Client: My target is the Bacillaceae flagellar assembly factor FliW: MNIKTRYHEEIEVSKEDIIYFGSGIPGFPEDKEFINLPLGMDSSFSILQSINNEELGFVIAEPFSFFKEYEFDLDESVITQLKIKDKTDIIIYSIVTLGDSLATSTVNLQAPIIINKRESLGKQAILNTDKYHTKHVLATKKQMGQEG

The starting minibinder is: MSERERIYRAFRELREEIERRLEEEGDGDRRERLEAALALVELALAVLIYPSSRVSNRRFERVYANIRRALEALR

Folding the sequences together gives this model.
């Protein structure tokens, strides 16, 4: 199976690389098969690309690269749906949106993408907390040991 | 060379410039701002490569100009 990119590259995808989203992604319930396409060596970003709709993809990143204190509990329903047995099964991504400036580029921390890499199952979960929102400024780091 | 390729190359060069400045920068507020600018450049590069993105060339030019302005403020 081949997927075209903007630069007319075709990428061969094996069935084992496909991540199944049983409910799709919010707003796109019919798109249930995605692949994570890395954007090159050392890039913090990748594309979660629909297999069946070449026009549908999301720029994603591991949120811990930008928000060291990001944490949440998974609902039991998500654990059951994704057949999660062990924390090492889990990969977390957040959708990233390019703005015109540092202050307007954002990360959706309220709705992480949860993937069981062992079972190749994924879901975009919506966290039930006031702590995280859909638009956190990407360029702000809580680094340097100052804030928790 | 197409306008999109010219923009891509401009962002690649901007990334290299920021990386060079980071090699000389110690810890502090200036470093944080340079790292933030680098993250934005890398995000723009990802969106430029991504085939389903519909971000216009004009918008990329605004992003570039805003990063350039921020870098000049750090000189």
């Amino acid at each position: 199976m081949n997927i075209k990119t903007r630069y007319h590259e075709e990428i061969e995808v094996s069935k084992e690389d496909i991540i199944y989203f049983g409910s799709g992604i919010p707003g796109f319930p019919e798109d249930k098969e995605f692949i994570n396409l890395p954007l090159g060596m050392d890039s913090s970003f990748s594309i979660l690309q629909s297999i069946n709709n070449e026009e549908l993809g999301f720029v994603i990143a591991e949120p811990f690269s930008f928000f060291k204190e990001y944490e949440f509990d998974l609902d039991e329903s998500v654990i059951t749906q994704l057949k999660i047995k062990d924390k090492t099964d889990i990969i977390i991504y957040s959708i990233v949106t390019l703005g015109d400036s540092l202050a307007t580029s954002t990360v959706n921390l309220q709705a992480p993408i949860i993937i069981n890499k062992r079972e190749s199952l994924g879901k975009q979960a919506i966290l039930n907390t006031d702590k995280y929102h859909t638009k956190h400024v990407l360029a702000t780091k809580k680094q340097m040991g100052q804030e928790g | 060379m197409s306008e999109r390729e010219r923009i891509y190359r401009a962002f690649r060069e901007l990334r290299e410039e920021i990386e060079r400045r980071l090699e000389e920068e110690g810890d502090g507020d200036r470093r944080e701002r340079l790292e933030a600018a680098l993250a934005l450049v890398e995000l723009a590069l990802a969106v430029l490569i991504y085939p389903s993105s519909r971000v216009s060339n004009r918008r990329f030019e605004r992003v570039y100009a805003n990063i350039r302005r921020a870098l000049e403020a750090l000189r």

How does it sit?

Consultant: Its second helix lays L40, L43, A46 and V47 across a hydrophobic patch that includes target F45, V59, L98 and L102. The following loop meets target R6 and G57, while R59 and R62 on the third helix form salt bridges with target D100. All structures and binding outcomes here are predictions, not measurements.

Client: What does P51K do in the binder's loop?

Consultant: Predicted binding is improved. Proline rests against target R6; lysine makes a backbone hydrogen bond to it and a salt bridge with target E54, which plausibly explains the gain. K51 is carried forward, and each mutant builds on the best design so far.

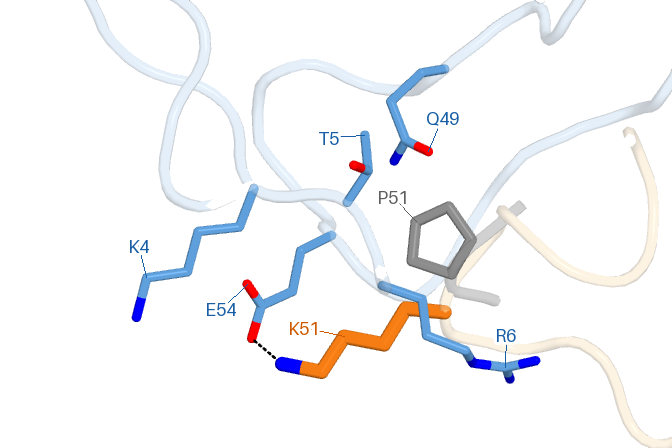
P51K, with the old side chain gray, the new one orange and target residues, including R6 and E54, blue. In every panel, a dashed line is a polar contact in that particular model; the text goes by what most predictions agree on, which may be fewer bonds.

Client: And V63A, in the third helix?

Consultant: It reduces predicted binding. Valine leans on target D100, which alanine hardly reaches, so the smaller side chain probably loses useful packing. V63 stays.

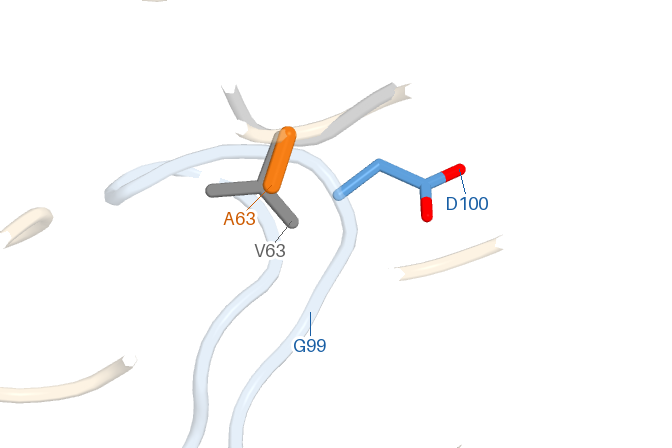
V63A beside target G99 and D100.

Client: What about K51E?

Consultant: Predicted binding is reduced. The salt bridge to target E54 and the backbone bond to target R6 disappear, and that acidic neighbor probably repels glutamate.

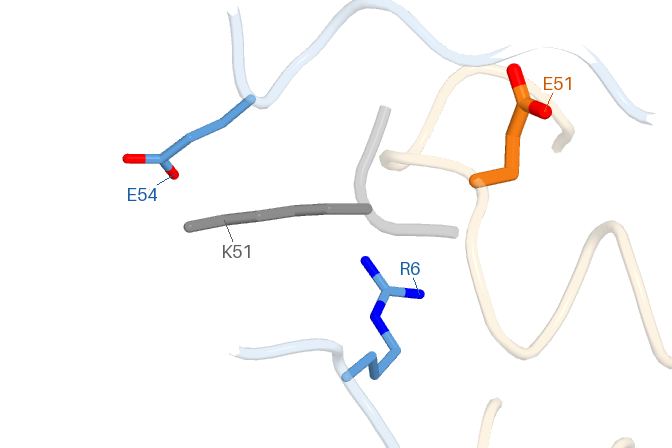
K51E with target R6 and E54.

Client: How do E35R and Y50N fare together?

Consultant: Predicted binding is greatly improved, and both are kept. In the loop, asparagine trades tyrosine's contacts with target R6 and I47 for a hydrogen bond to the target G57 backbone, staying against V59. On the second helix, E35 grazes target K141, while arginine has no steady partner. The contacts point toward N50, but the effects aren't separated.

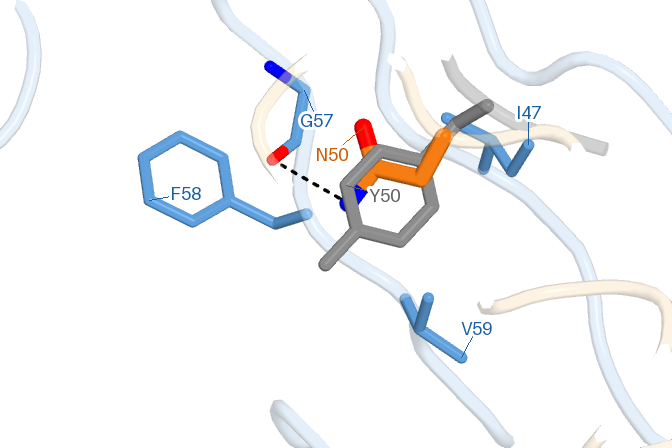
Y50N near target I47, G57 and V59.

Client: And N50D with K51P?

Consultant: This pair reduces predicted binding. Aspartate lacks asparagine's bond to target G57, and proline touches target E54 without a salt bridge. Either loss could matter.

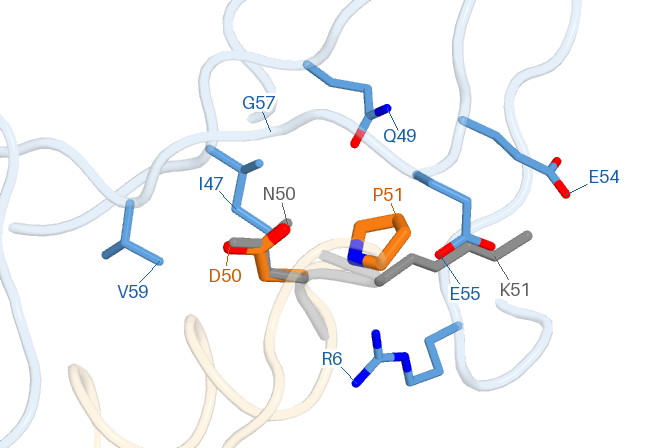
N50D and K51P among target R6, E54, G57 and V59.

Client: What happens with V47I and R62H?

Consultant: Predicted binding is sharply reduced. Isoleucine keeps valine's contact with target L98 and adds V59, while histidine stays against target D100 but loses the salt bridge. Lost charge pairing or crowding by isoleucine could be responsible.

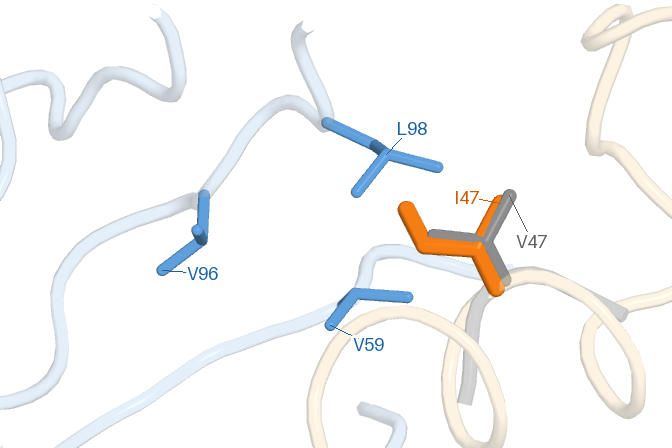
V47I beside target V59, V96 and L98.

Client: How about V63H?

Consultant: Predicted binding is reduced. Histidine reaches beyond target D100 to L98 and S101 and bonds to the G99 backbone. However, binder L40, F60 and N66 lose contacts, suggesting that the ring disturbs its neighbors.

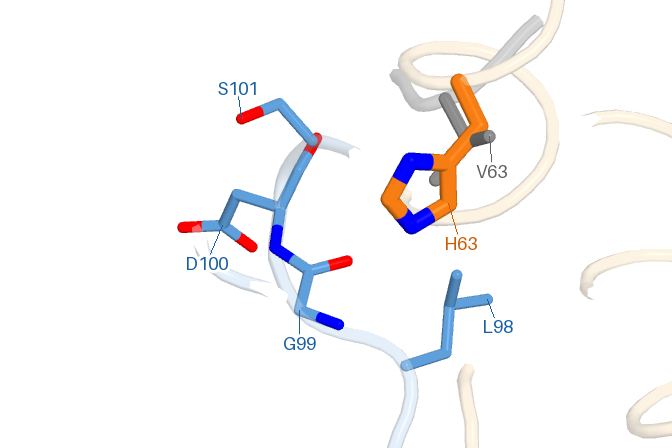
V63H with target L98, G99, D100 and S101.

Client: And V47W with K51R?

Consultant: Together they reduce predicted binding. Tryptophan retains target L98, adds V59 and T97, and bonds to the V96 backbone. Arginine moves the salt bridge from target E54 to E55. These contacts don't explain the decline, though tryptophan may be too bulky.

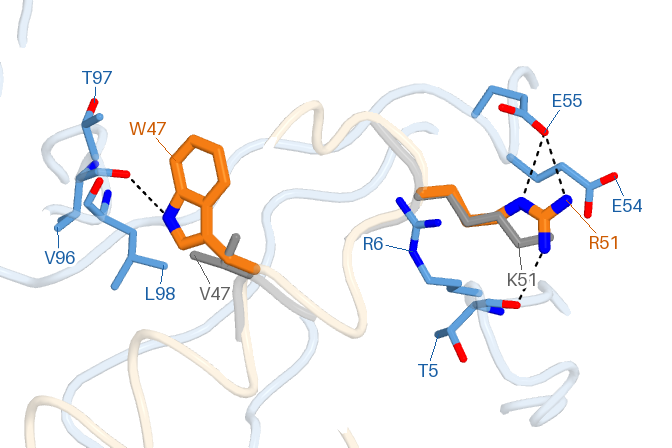
V47W and K51R with target E54, E55, V96 and L98.

Client: What of I49R with K51P?

Consultant: This mutant's predicted binding is reduced. At the second helix's end, arginine pairs with target E9 and touches L39, but gives up isoleucine's contacts with target T5, R6 and I47. Proline forfeits the salt bridge to target E54. The new pairing apparently cannot compensate.

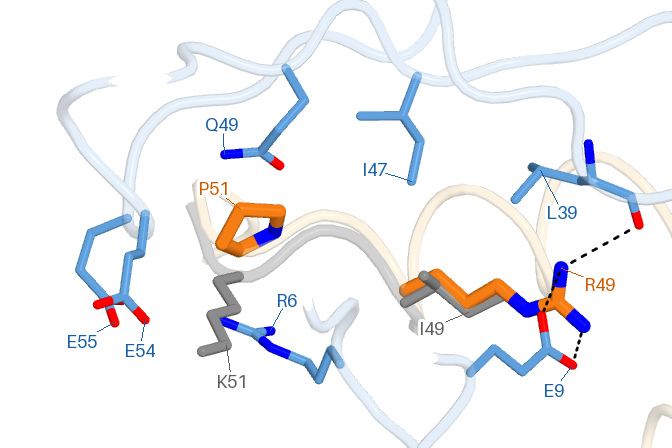
I49R and K51P near target R6, E9, L39 and E54.

Client: And K51R alone?

Consultant: Predicted binding is essentially unchanged, so K51 stays. Arginine keeps the backbone bond to target R6 and pairs with target E55 instead of E54. Either positive residue seems to serve, which implicates tryptophan in the V47W and K51R mutant.

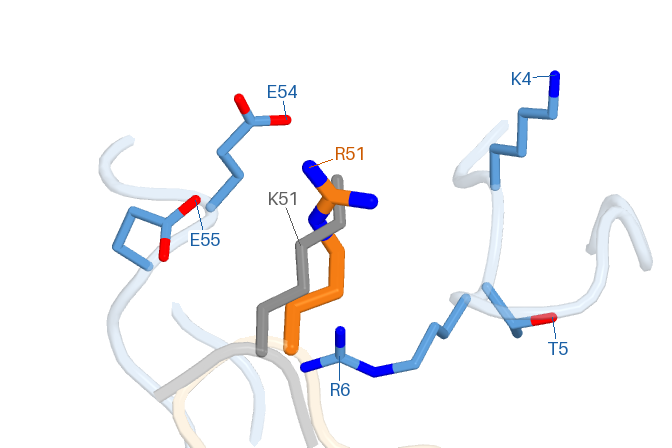
K51R beside target R6, E54 and E55.

Client: What do L45I and N50Y do?

Consultant: They reduce predicted binding. Binder position 45 has no steady target contact with either side chain. Tyrosine regains target R6 and I47 but loses the hydrogen bond to G57. That again suggests asparagine suits the loop, although L45I could affect the helix itself.

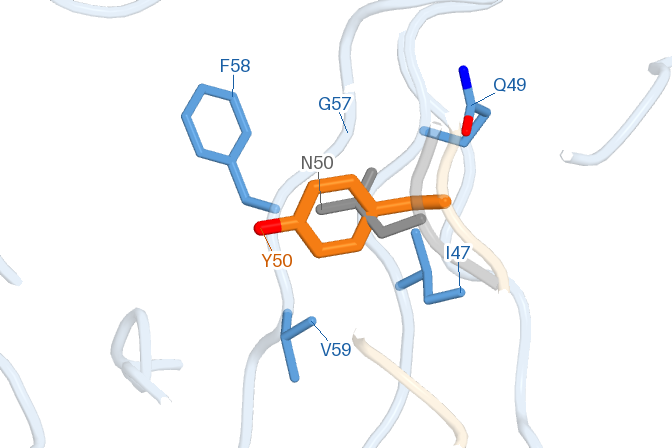
N50Y near target I47, G57 and V59.

Client: And E32D, on the second helix?

Consultant: It leaves predicted binding about the same and isn't kept. Glutamate only brushes target Q143, and the shorter aspartate has no lasting contact, so little seems at stake.

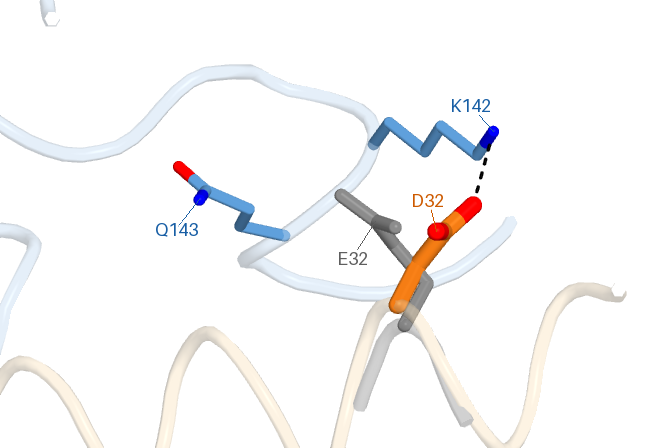
E32D with target K142 and Q143.

Client: What about A36G, a turn along?

Consultant: Predicted binding is improved, and G36 is kept. Alanine lightly touches target L102, Q143 and M144; glycine grazes just L102 and Q143. Binder E32 and R33 now meet target K142 and G145, respectively. Removing the methyl may let the target's tail settle closer, though the contacts don't establish why it helps.

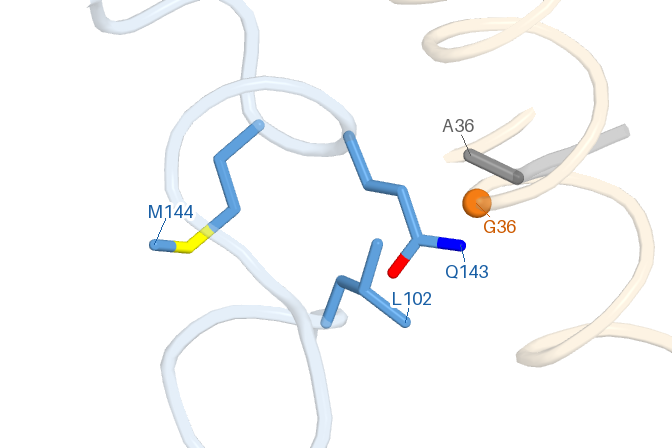
A36G beside target L102, Q143 and M144.

Client: How do A39I and I49E fare?

Consultant: They improve predicted binding, and both are carried forward. Where alanine scarcely reaches target F45, isoleucine nestles among target F45, F66, L102 and L138, apparently filling a hydrophobic pocket. Glutamate loses target I47 but hydrogen bonds to T5 and lies against Y7 and L39. Either substitution, or both, could supply the gain.

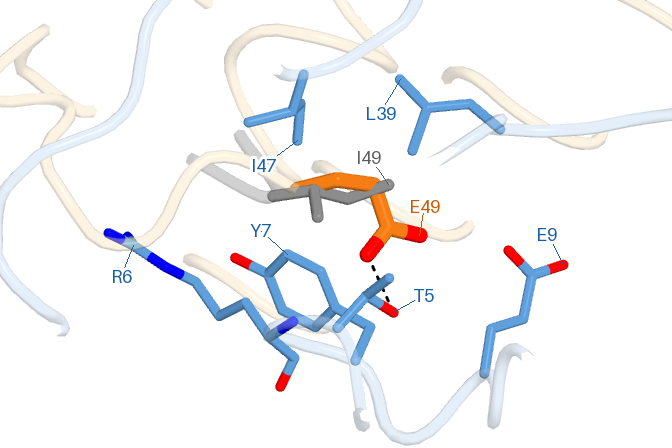
I49E among target T5, Y7, L39 and I47.

Client: And N50S with S52L?

Consultant: Predicted binding is reduced. Binder N50 and S52 both hydrogen bond to the target G57 backbone, whereas their replacements make only glancing contacts. Serine may be too short at 50, and leucine's side chain cannot hydrogen bond.

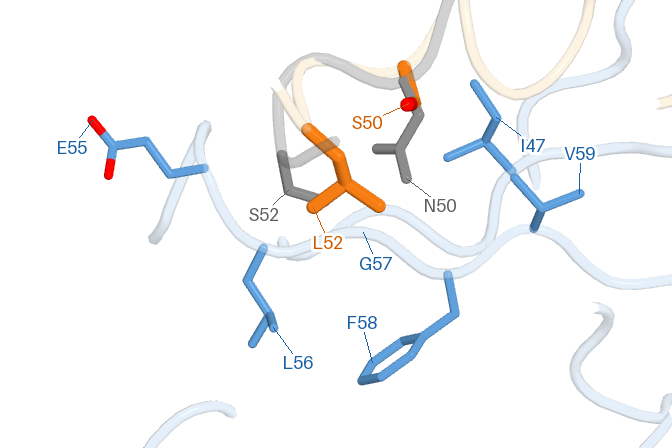
N50S and S52L near target I47, E55 and G57.

Client: What about A46R with L48K?

Consultant: Predicted binding is greatly reduced. Beforehand, binder A46 sits against target V59, and binder L48 skims target R6 and Y7. The mutant cannot be placed reliably, so its contacts are unknown. Arginine may not fit alanine's hydrophobic space, but lysine could contribute too.

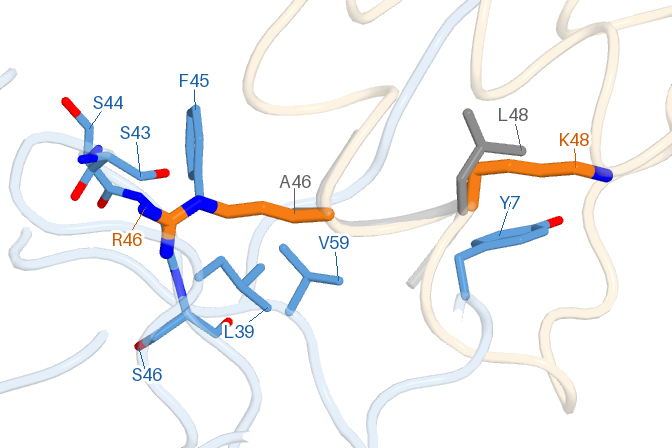
A46R and L48K laid onto the earlier design's pose, with target Y7, L39, F45 and V59.

Client: Which design is best overall?

Consultant: The one carrying E35R, A36G, A39I, I49E, Y50N and P51K. Its predicted binding is greatly improved over the start, and its interface is modelled with confidence: MSERERIYRAFRELREEIERRLEEEGDGDRRERLRGALILVELALAVLENKSSRVSNRRFERVYANIRRALEALR

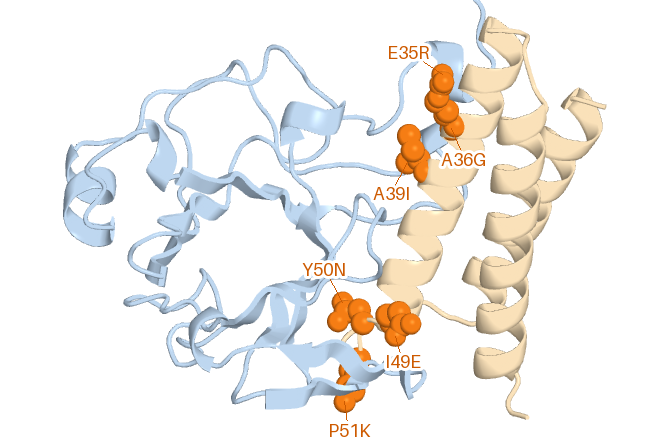
The final complex, with the target pale blue, the binder pale orange and side chains that differ from the start as orange spheres.

Client: So what does this target want from a binder?

Consultant: The predictions favor a hydrophobic second-helix face, with binder I39, L40, L43, A46 and V47 covering target F45, V59, L98 and L102. Glycine is preferred to alanine at binder position 36, and 46 probably needs to stay small.

Around that face, they favor polar partners: binder E49 for target T5, and binder N50 and S52 for the target G57 backbone. Binder position 51 suits lysine or arginine near target E54 and E55, although the final model shows no salt bridge there. On the third helix, R59 and R62 pair with target D100, and valine suits position 63 better than alanine or histidine.

They argue against glutamate at binder position 51 and, less certainly because those substitutions come in pairs, against bulk at 46 or 47, losing the charge at 62, or removing the loop's hydrogen bonds to target G57. Extra contacts alone do not ensure improved predicted binding.